# Editing a minibinder against apolipoprotein D

The target was apolipoprotein D from the ballan wrasse, Labrus bergylta, a member of the lipocalin family.

Target sequence: SFYFLDLCPKAAVQENFDAARYLGKWYDIQRLPHSFQKGECCTATYSLKSPGVIGVMNQELLADGTINSISGSAWAKDASEPAKLLVSFFEFSPPASYWVLSTDYDNYSLVYSCTDLGVAHVEFAWIMSRQPTLSEETLEDLHSTLMSIGVKVEKLLTTNQDPALCSAM

Starting binder, a 70-residue design with two helices: NRELRELYIRIRRQLFRDFGEKMREYKEFLRKSKGNKKAFEFAKRRIAYMKREFRELMREFEEDFERALR

This is the structural model for those sequences.
Amino acid sequence: SFYFLDLCPKAAVQENFDAARYLGKWYDIQRLPHSFQKGECCTATYSLKSPGVIGVMNQELLADGTINSISGSAWAKDASEPAKLLVSFFEFSPPASYWVLSTDYDNYSLVYSCTDLGVAHVEFAWIMSRQPTLSEETLEDLHSTLMSIGVKVEKLLTTNQDPALCSAM
Amino acid sequence: NRELRELYIRIRRQLFRDFGEKMREYKEFLRKSKGNKKAFEFAKRRIAYMKREFRELMREFEEDFERALR
Repeated sequence: SFYFLDLCPKAAVQENFDAARYLGKWYDIQRLPHSFQKGECCTATYSLKSPGVIGVMNQELLADGTINSISGSAWAKDASEPAKLLVSFFEFSPPASYWVLSTDYDNYSLVYSCTDLGVAHVEFAWIMSRQPTLSEETLEDLHSTLMSIGVKVEKLLTTNQDPALCSAM
Repeated sequence: NRELRELYIRIRRQLFRDFGEKMREYKEFLRKSKGNKKAFEFAKRRIAYMKREFRELMREFEEDFERALR
């Protein structure tokens, strides 16, 4: 087999996505492996930075006990597609895609990011929750959605959100 | 199997070109971030990650090619 159609998948995103309801804190529950996430207890907090611009603050607890923070901005590439965001943390950094595939705003969020490399792609995914845990039933449903767009869910890593470790977060 | 080898050579060449183009974007970011320690370290980690992903992709591609020749 060849990699002729190994572009980023076309994926349905959250219908009628409401960024205002999406703001606040999300706990990272599962993710595809990521070279720049080094810690546990990972969280993302979204805020209104200005009209059309979401402030982003990602935090993680490093092995040495310190909290690592990175702040950035998110915005819709096209206002008619509010669930398809771009995120940037640094000036001159290429922005990354951030597609909200599905969210109920009060419990879970399923996020997919993909970068085309021509005939191939590099992808990331996050399953997040408003609480440090998420039910097995919800996880199974979200895994099915990821599998439907070709994501290998066996590669997902579980983020440690144990209160004994993460109380300072 | 000459046609198959020629096809693999074309695809491999395209993969390297596409990766090179994307990598130039991140190397530009790295160059411009030398005055910002957090940005510089972020850029370095992103570049290393992309190289690792590309290496794995190329390994899988070459394995598929070898299987197709059998």

The site consisted largely of target loops, including H34 to F36, F89 to P94 and L117 to A120, bordered by strand residues such as I70 and F124 and helical residues such as F2 and F4. Nothing was measured in the laboratory; all structures and effects on binding are predictions. Each variant was compared with its parent sequence, the best design up to that point.

## Q14I/Y49A/R52E

Binder Y49 rested against target S35 and F124, while Q14 and R52 had no lasting contacts. The variant ranked higher and became the parent sequence. I14 grazed target G118, A49 brushed S35, and E52 stayed free. Less bulk at 49 may have let the helix settle closer, but no edit could be credited individually.

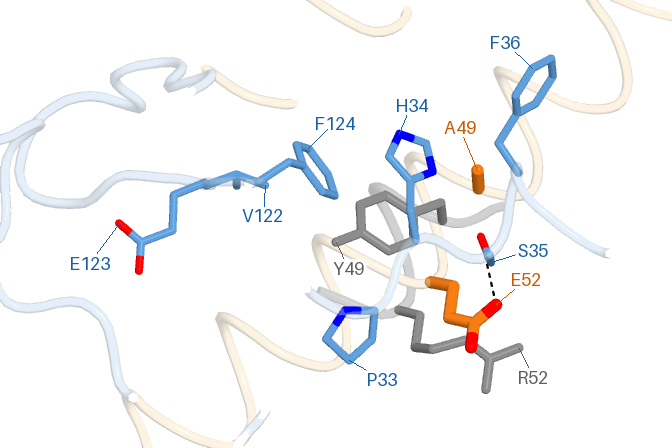
Y49A and R52E near target S35, F36 and F124, with old side chains gray, new ones orange and target residues blue. The close-ups each come from a single predicted structure, whose polar contacts are dashed; some don't hold up in repeat predictions, and the text doesn't count them.

## Y26I/K32I/A39E

Binder Y26, K32 and A39 lay against target P94, F92 and F90, respectively. Replacing them was predicted to weaken binding greatly, and no reliable pose emerged. Losing a ring against proline, or placing a charge beside phenylalanine, could have been responsible.

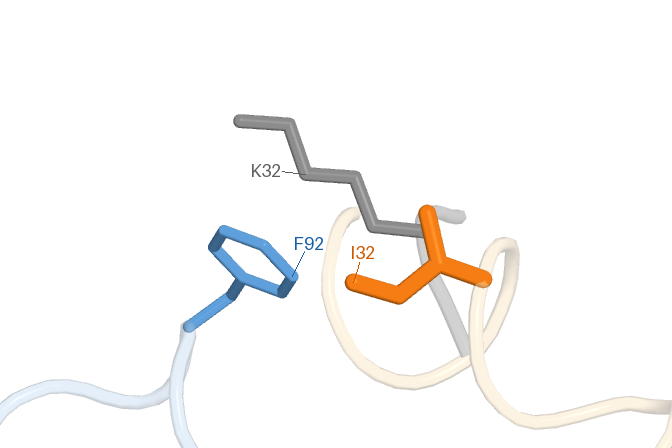
K32I beside target F92.

## K22R/Y26I/F65I

Binder K22 skimmed target T115 and L117, Y26 met P94, and F65 had no regular partner. This variant ranked far lower and could not be placed with confidence. It shared Y26I with the previous variant, casting suspicion on that edit without isolating it.

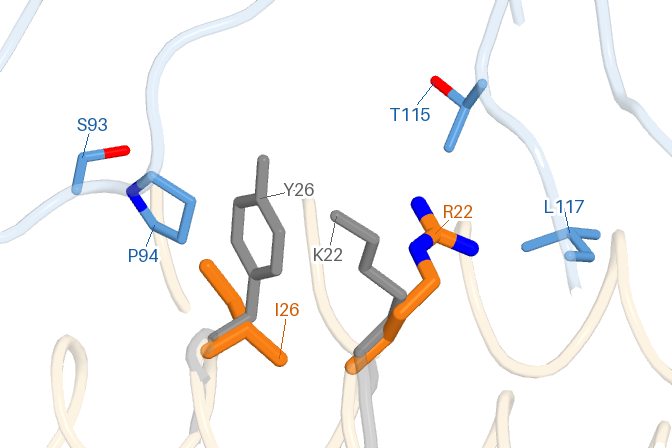
K22R and Y26I near target P94, T115 and L117.

## F29M/K38I/D64V

Binder F29 nestled among target F90, F92, S93 and P94; binder K38 leaned on F90, and D64 grazed Y3. The ranking fell sharply, and the pose became uncertain. Flexible methionine may have been a poor substitute for a flat ring in this aromatic patch, although the other edits could have contributed.

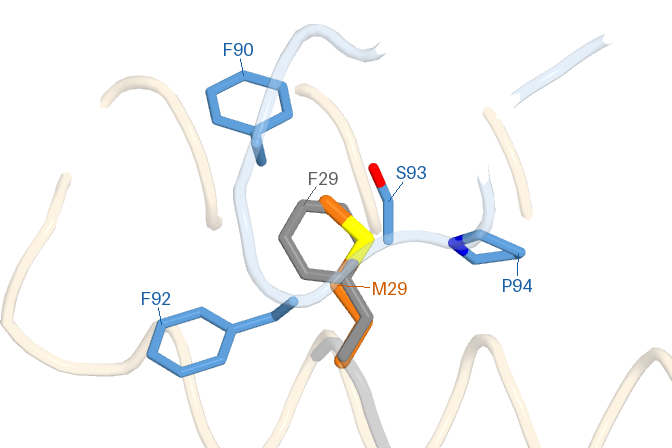
F29M among target F90, F92, S93 and P94.

## Y26H/K32R/R45Q

Binder Y26 touched target P94, K32 touched F92, and R45 touched F36. Predicted binding was essentially unchanged, so the parent sequence stayed. Each replacement kept the same partner. Histidine presumably still offered the proline a flat ring, while arginine and glutamine could lay their carbon chains against the phenylalanines.

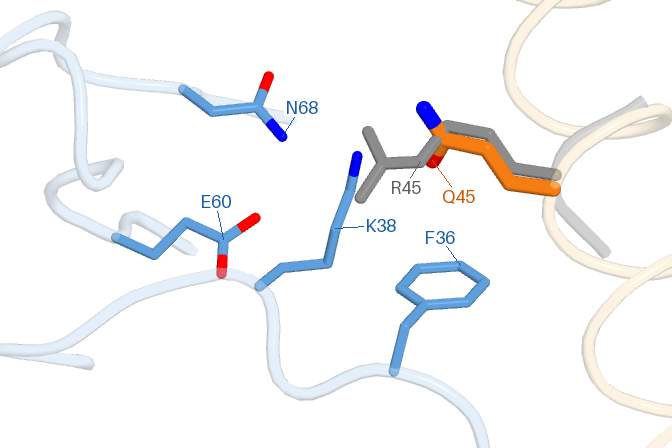
R45Q near target F36, K38, E60 and N68.

## A39F/E52H/L57T

Binder A39 sat against target F90 and L57 against A120, whereas E52 had no stable contact. The variant ranked far lower, with no dependable pose. Phenylalanine may have crowded the space at 39, or threonine may have removed useful hydrophobic surface at 57.

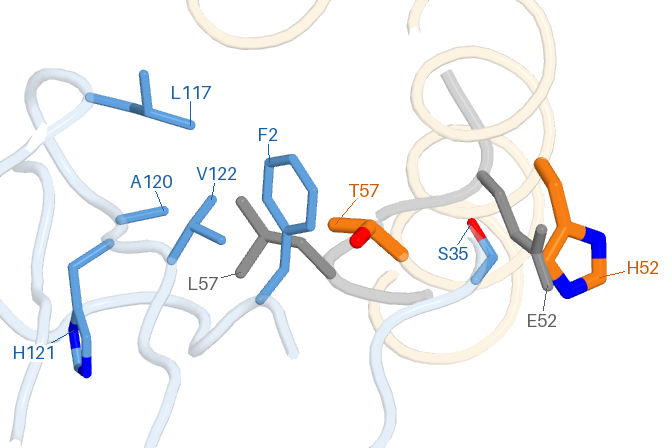
L57T and E52H near target S35, L117, A120 and V122.

## K32R

Binder K32 lay along target F92. With this edit alone, the ranking held level. R32 kept the contact, probably because both residues offer an aromatic ring a long chain with a positive tip.

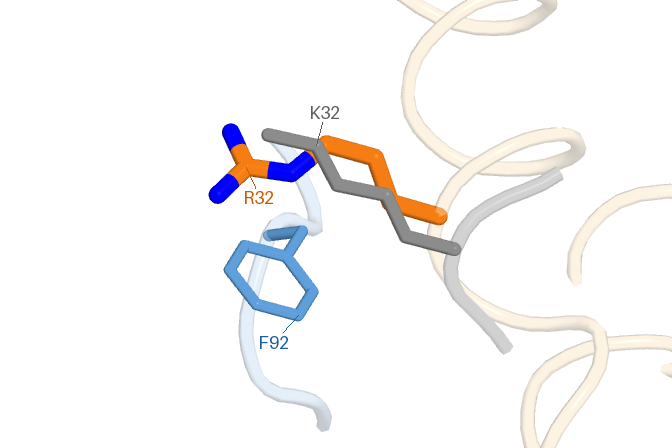
K32R next to target F92.

## Y26M

Binder Y26 covered target P94. Methionine was predicted to weaken binding, and the pose was no longer well defined. Since histidine had been tolerated here, the likely requirement was a ring, a common partner for proline, rather than hydrophobicity alone.

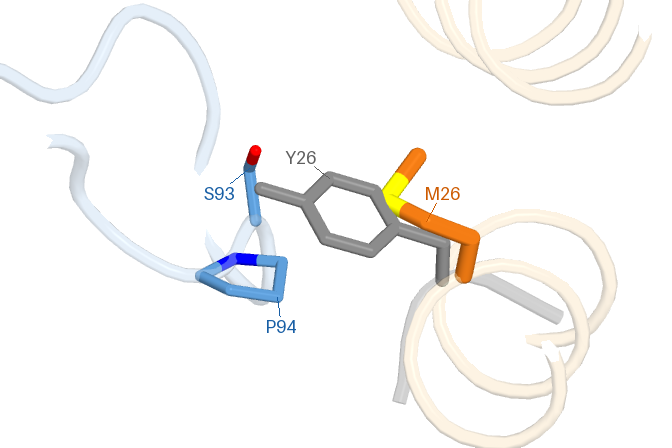
Y26M beside target S93 and P94.

## K32R/F42Y/D64E

Binder K32 met target F92, F42 lay among F36, I70 and F90, and D64 only brushed Y3. The variant ranked about level with the parent sequence. R32 held F92, Y42 kept I70 and F90 but lost F36, and E64 grazed F2. Binder K22 also settled against target T115. These conservative edits apparently preserved enough of the packing.

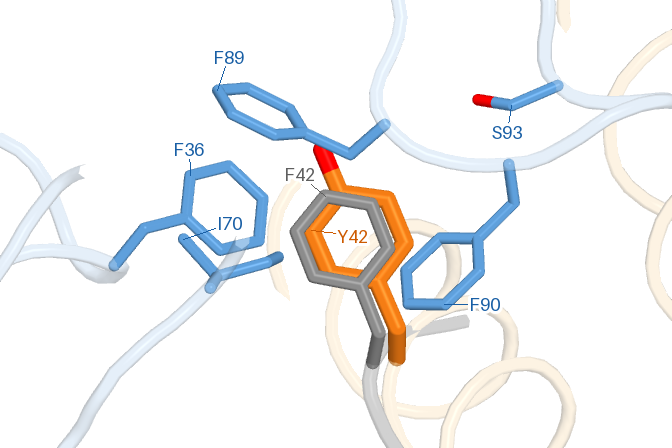
F42Y among target F36, I70, F89 and F90.

## E60D/F65I/A68S

None of binder E60, F65 and A68 touched the target consistently. Editing them left predicted binding about the same. Their replacements made no lasting contacts either, which probably explained the indifference.

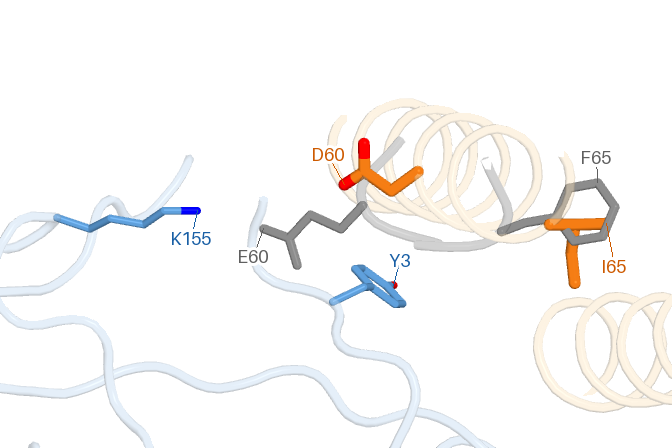
E60D and F65I, with target Y3 and K155.

## E25M/R45L/E52K

Binder E25 grazed target P94, R45 rested on F36, and E52 had no steady partner. The variant ranked lower. M25 pressed against P94, L45 kept F36, and K52 stayed free. Elsewhere, binder K22 gained packing on target L117, but F29 lost P94. Methionine may have competed with F29 for the proline, though the charge changes could also have mattered.

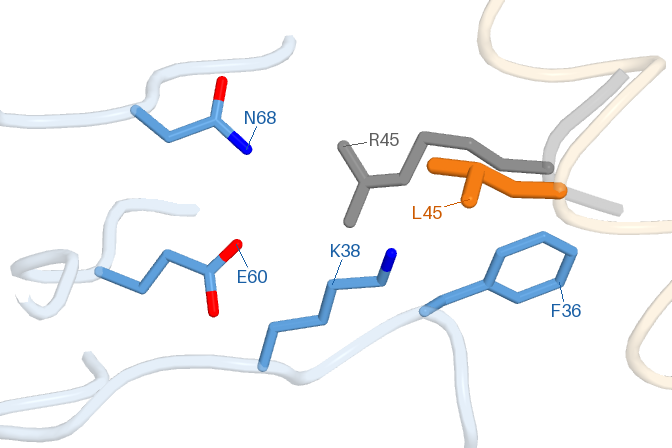
R45L near target F36, K38, E60 and N68.

## F29W/K32R

Binder F29 contacted target F90, F92, S93 and P94, with K32 alongside F92. The pair of edits was predicted to weaken binding severely and gave no trustworthy pose. Because K32R alone had been neutral, F29W was the likely cause. Tryptophan's larger ring system probably did not fit.

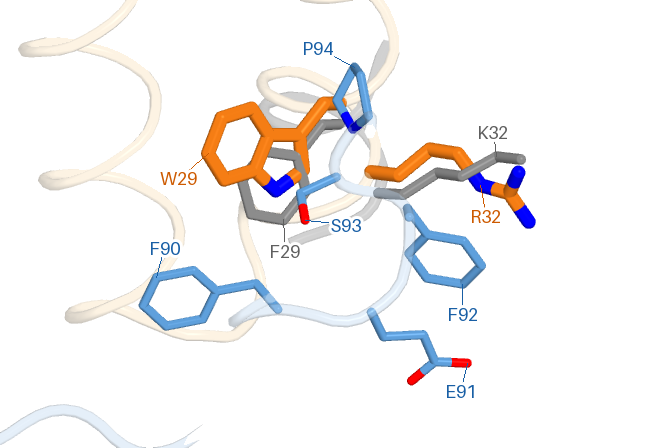
F29W and K32R against the target stretch from F90 to P94.

## F42Y

Binder F42 was surrounded by target F36, I70 and F90. Tyrosine made no appreciable difference to the ranking. It retained these partners, suggesting that the added hydroxyl had room but brought no benefit.

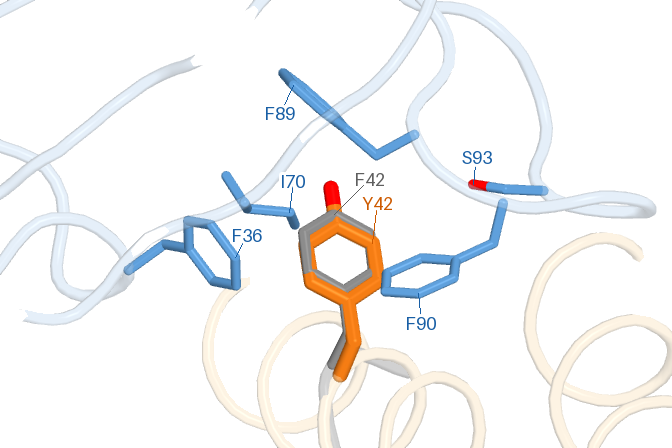
F42Y with target F36, I70, F89 and F90.

## K32G/A39G

Binder K32 and A39 touched target F92 and F90, respectively. The double glycine variant ranked lower, and its pose was uncertain. Glycine removes side-chain packing and tends to destabilize helices, and either effect could have explained the loss.

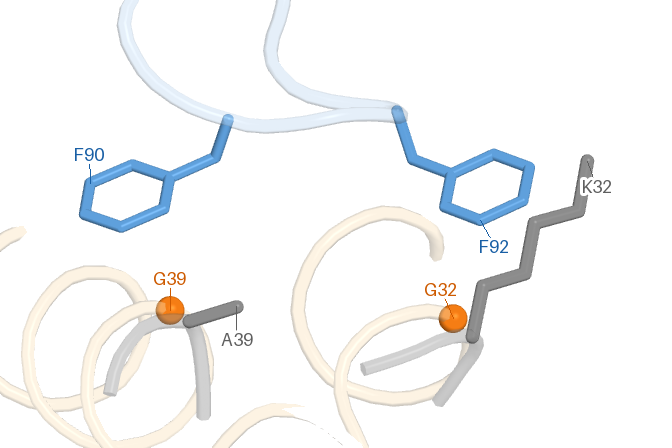
K32G and A39G near target F90 and F92.

## F29H/R46Y/E52T

Binder F29 occupied the patch from target F90 to P94, R46 skimmed H34 and F36, and E52 lacked a regular contact. Predicted binding weakened greatly, with no convincing placement. Histidine may have been too small and polar at 29. It was not tested alone, but every variant that replaced F29 had fared far worse.

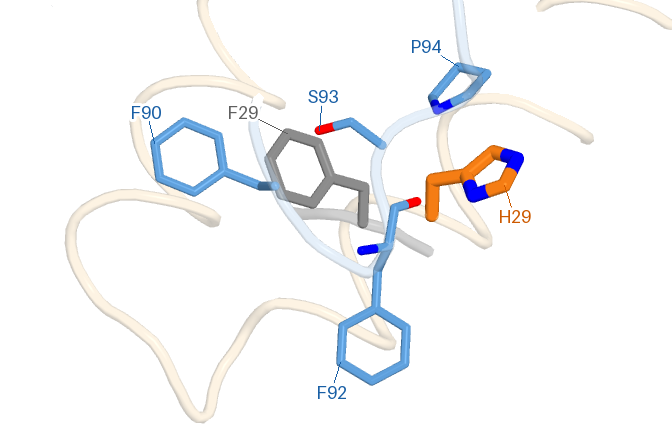
F29H among target F90, F92, S93 and P94.

## D18N/F42Y

Binder D18 lay against target L117 and hydrogen-bonded to the backbone of G118, while F42 met F36, I70 and F90. The variant ranked higher and became the parent sequence, carrying both edits forward. N18 still leaned on L117 and now bonded to its backbone instead. Y42 kept its partners, and binder K22 gained packing on target T115.

Since F42Y alone had been neutral, D18N probably supplied the gain. A neutral amide is likely easier to bury beside a hydrophobic loop than a charged carboxylate.

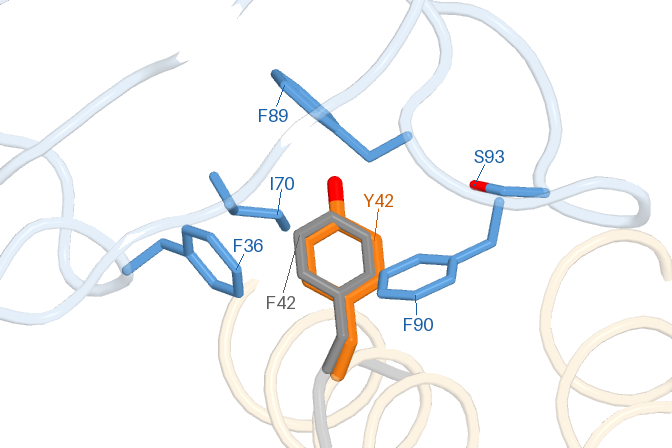
F42Y beside target F36, I70, F89 and F90.

## I11Y

In the parent sequence, binder I11 rested on target F2. Tyrosine was predicted to strengthen binding greatly, and the edit was kept. Y11 lay against target V119 instead. Binder L15 gained packing on L117, and Y26 formed a hydrogen bond to the backbone of P94, while N18 lost its bond to L117. The larger ring may have seated the whole first helix better along the target loops.

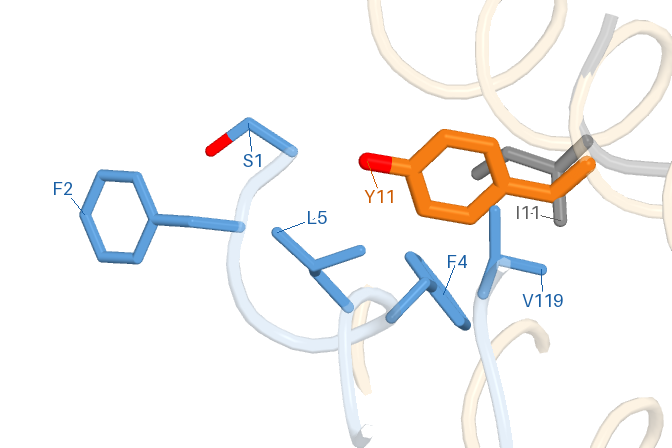
I11Y near target F2, F4, L5 and V119.

## The resulting design

The best design carried I11Y/Q14I/D18N/F42Y/Y49A/R52E. It ranked far higher than the start, and its interface was predicted with confidence.

Final sequence: NRELRELYIRYRRILFRNFGEKMREYKEFLRKSKGNKKAFEYAKRRIAAMKEEFRELMREFEEDFERALR

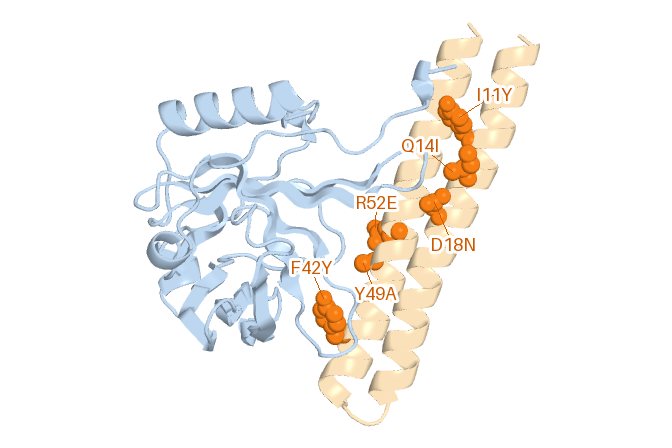
The whole final complex, with the target pale blue, the binder pale orange and side chains that differ from the start as orange spheres.

## What this target wants from a binder

The predictions favored hydrophobic cover for the target loop from L117 to A120, supplied by binder Y11, I14, L15, F54 and L57, with a neutral amide at 18. Tyrosine at 11 was the clearest individual gain.

Against target F90 to P94, they favored phenylalanine at binder position 29, a ring such as tyrosine or histidine at 26, and lysine or arginine at 32. Alanine at 39 appeared worth keeping, although it was never edited alone. Position 42 accepted phenylalanine or tyrosine against target F36, I70 and F90.

Binder R45, R46 and the small A49 lined target S35 and F36, with backbone-involving hydrogen bonds from R45 and A49. Binder E60 formed a salt bridge with target K155 in the final model, but its value there was untested.

The predictions argued against replacing binder F29 or removing the ring at 26 and, less conclusively, against glycines at 32 and 39 or bulk or charge at 39.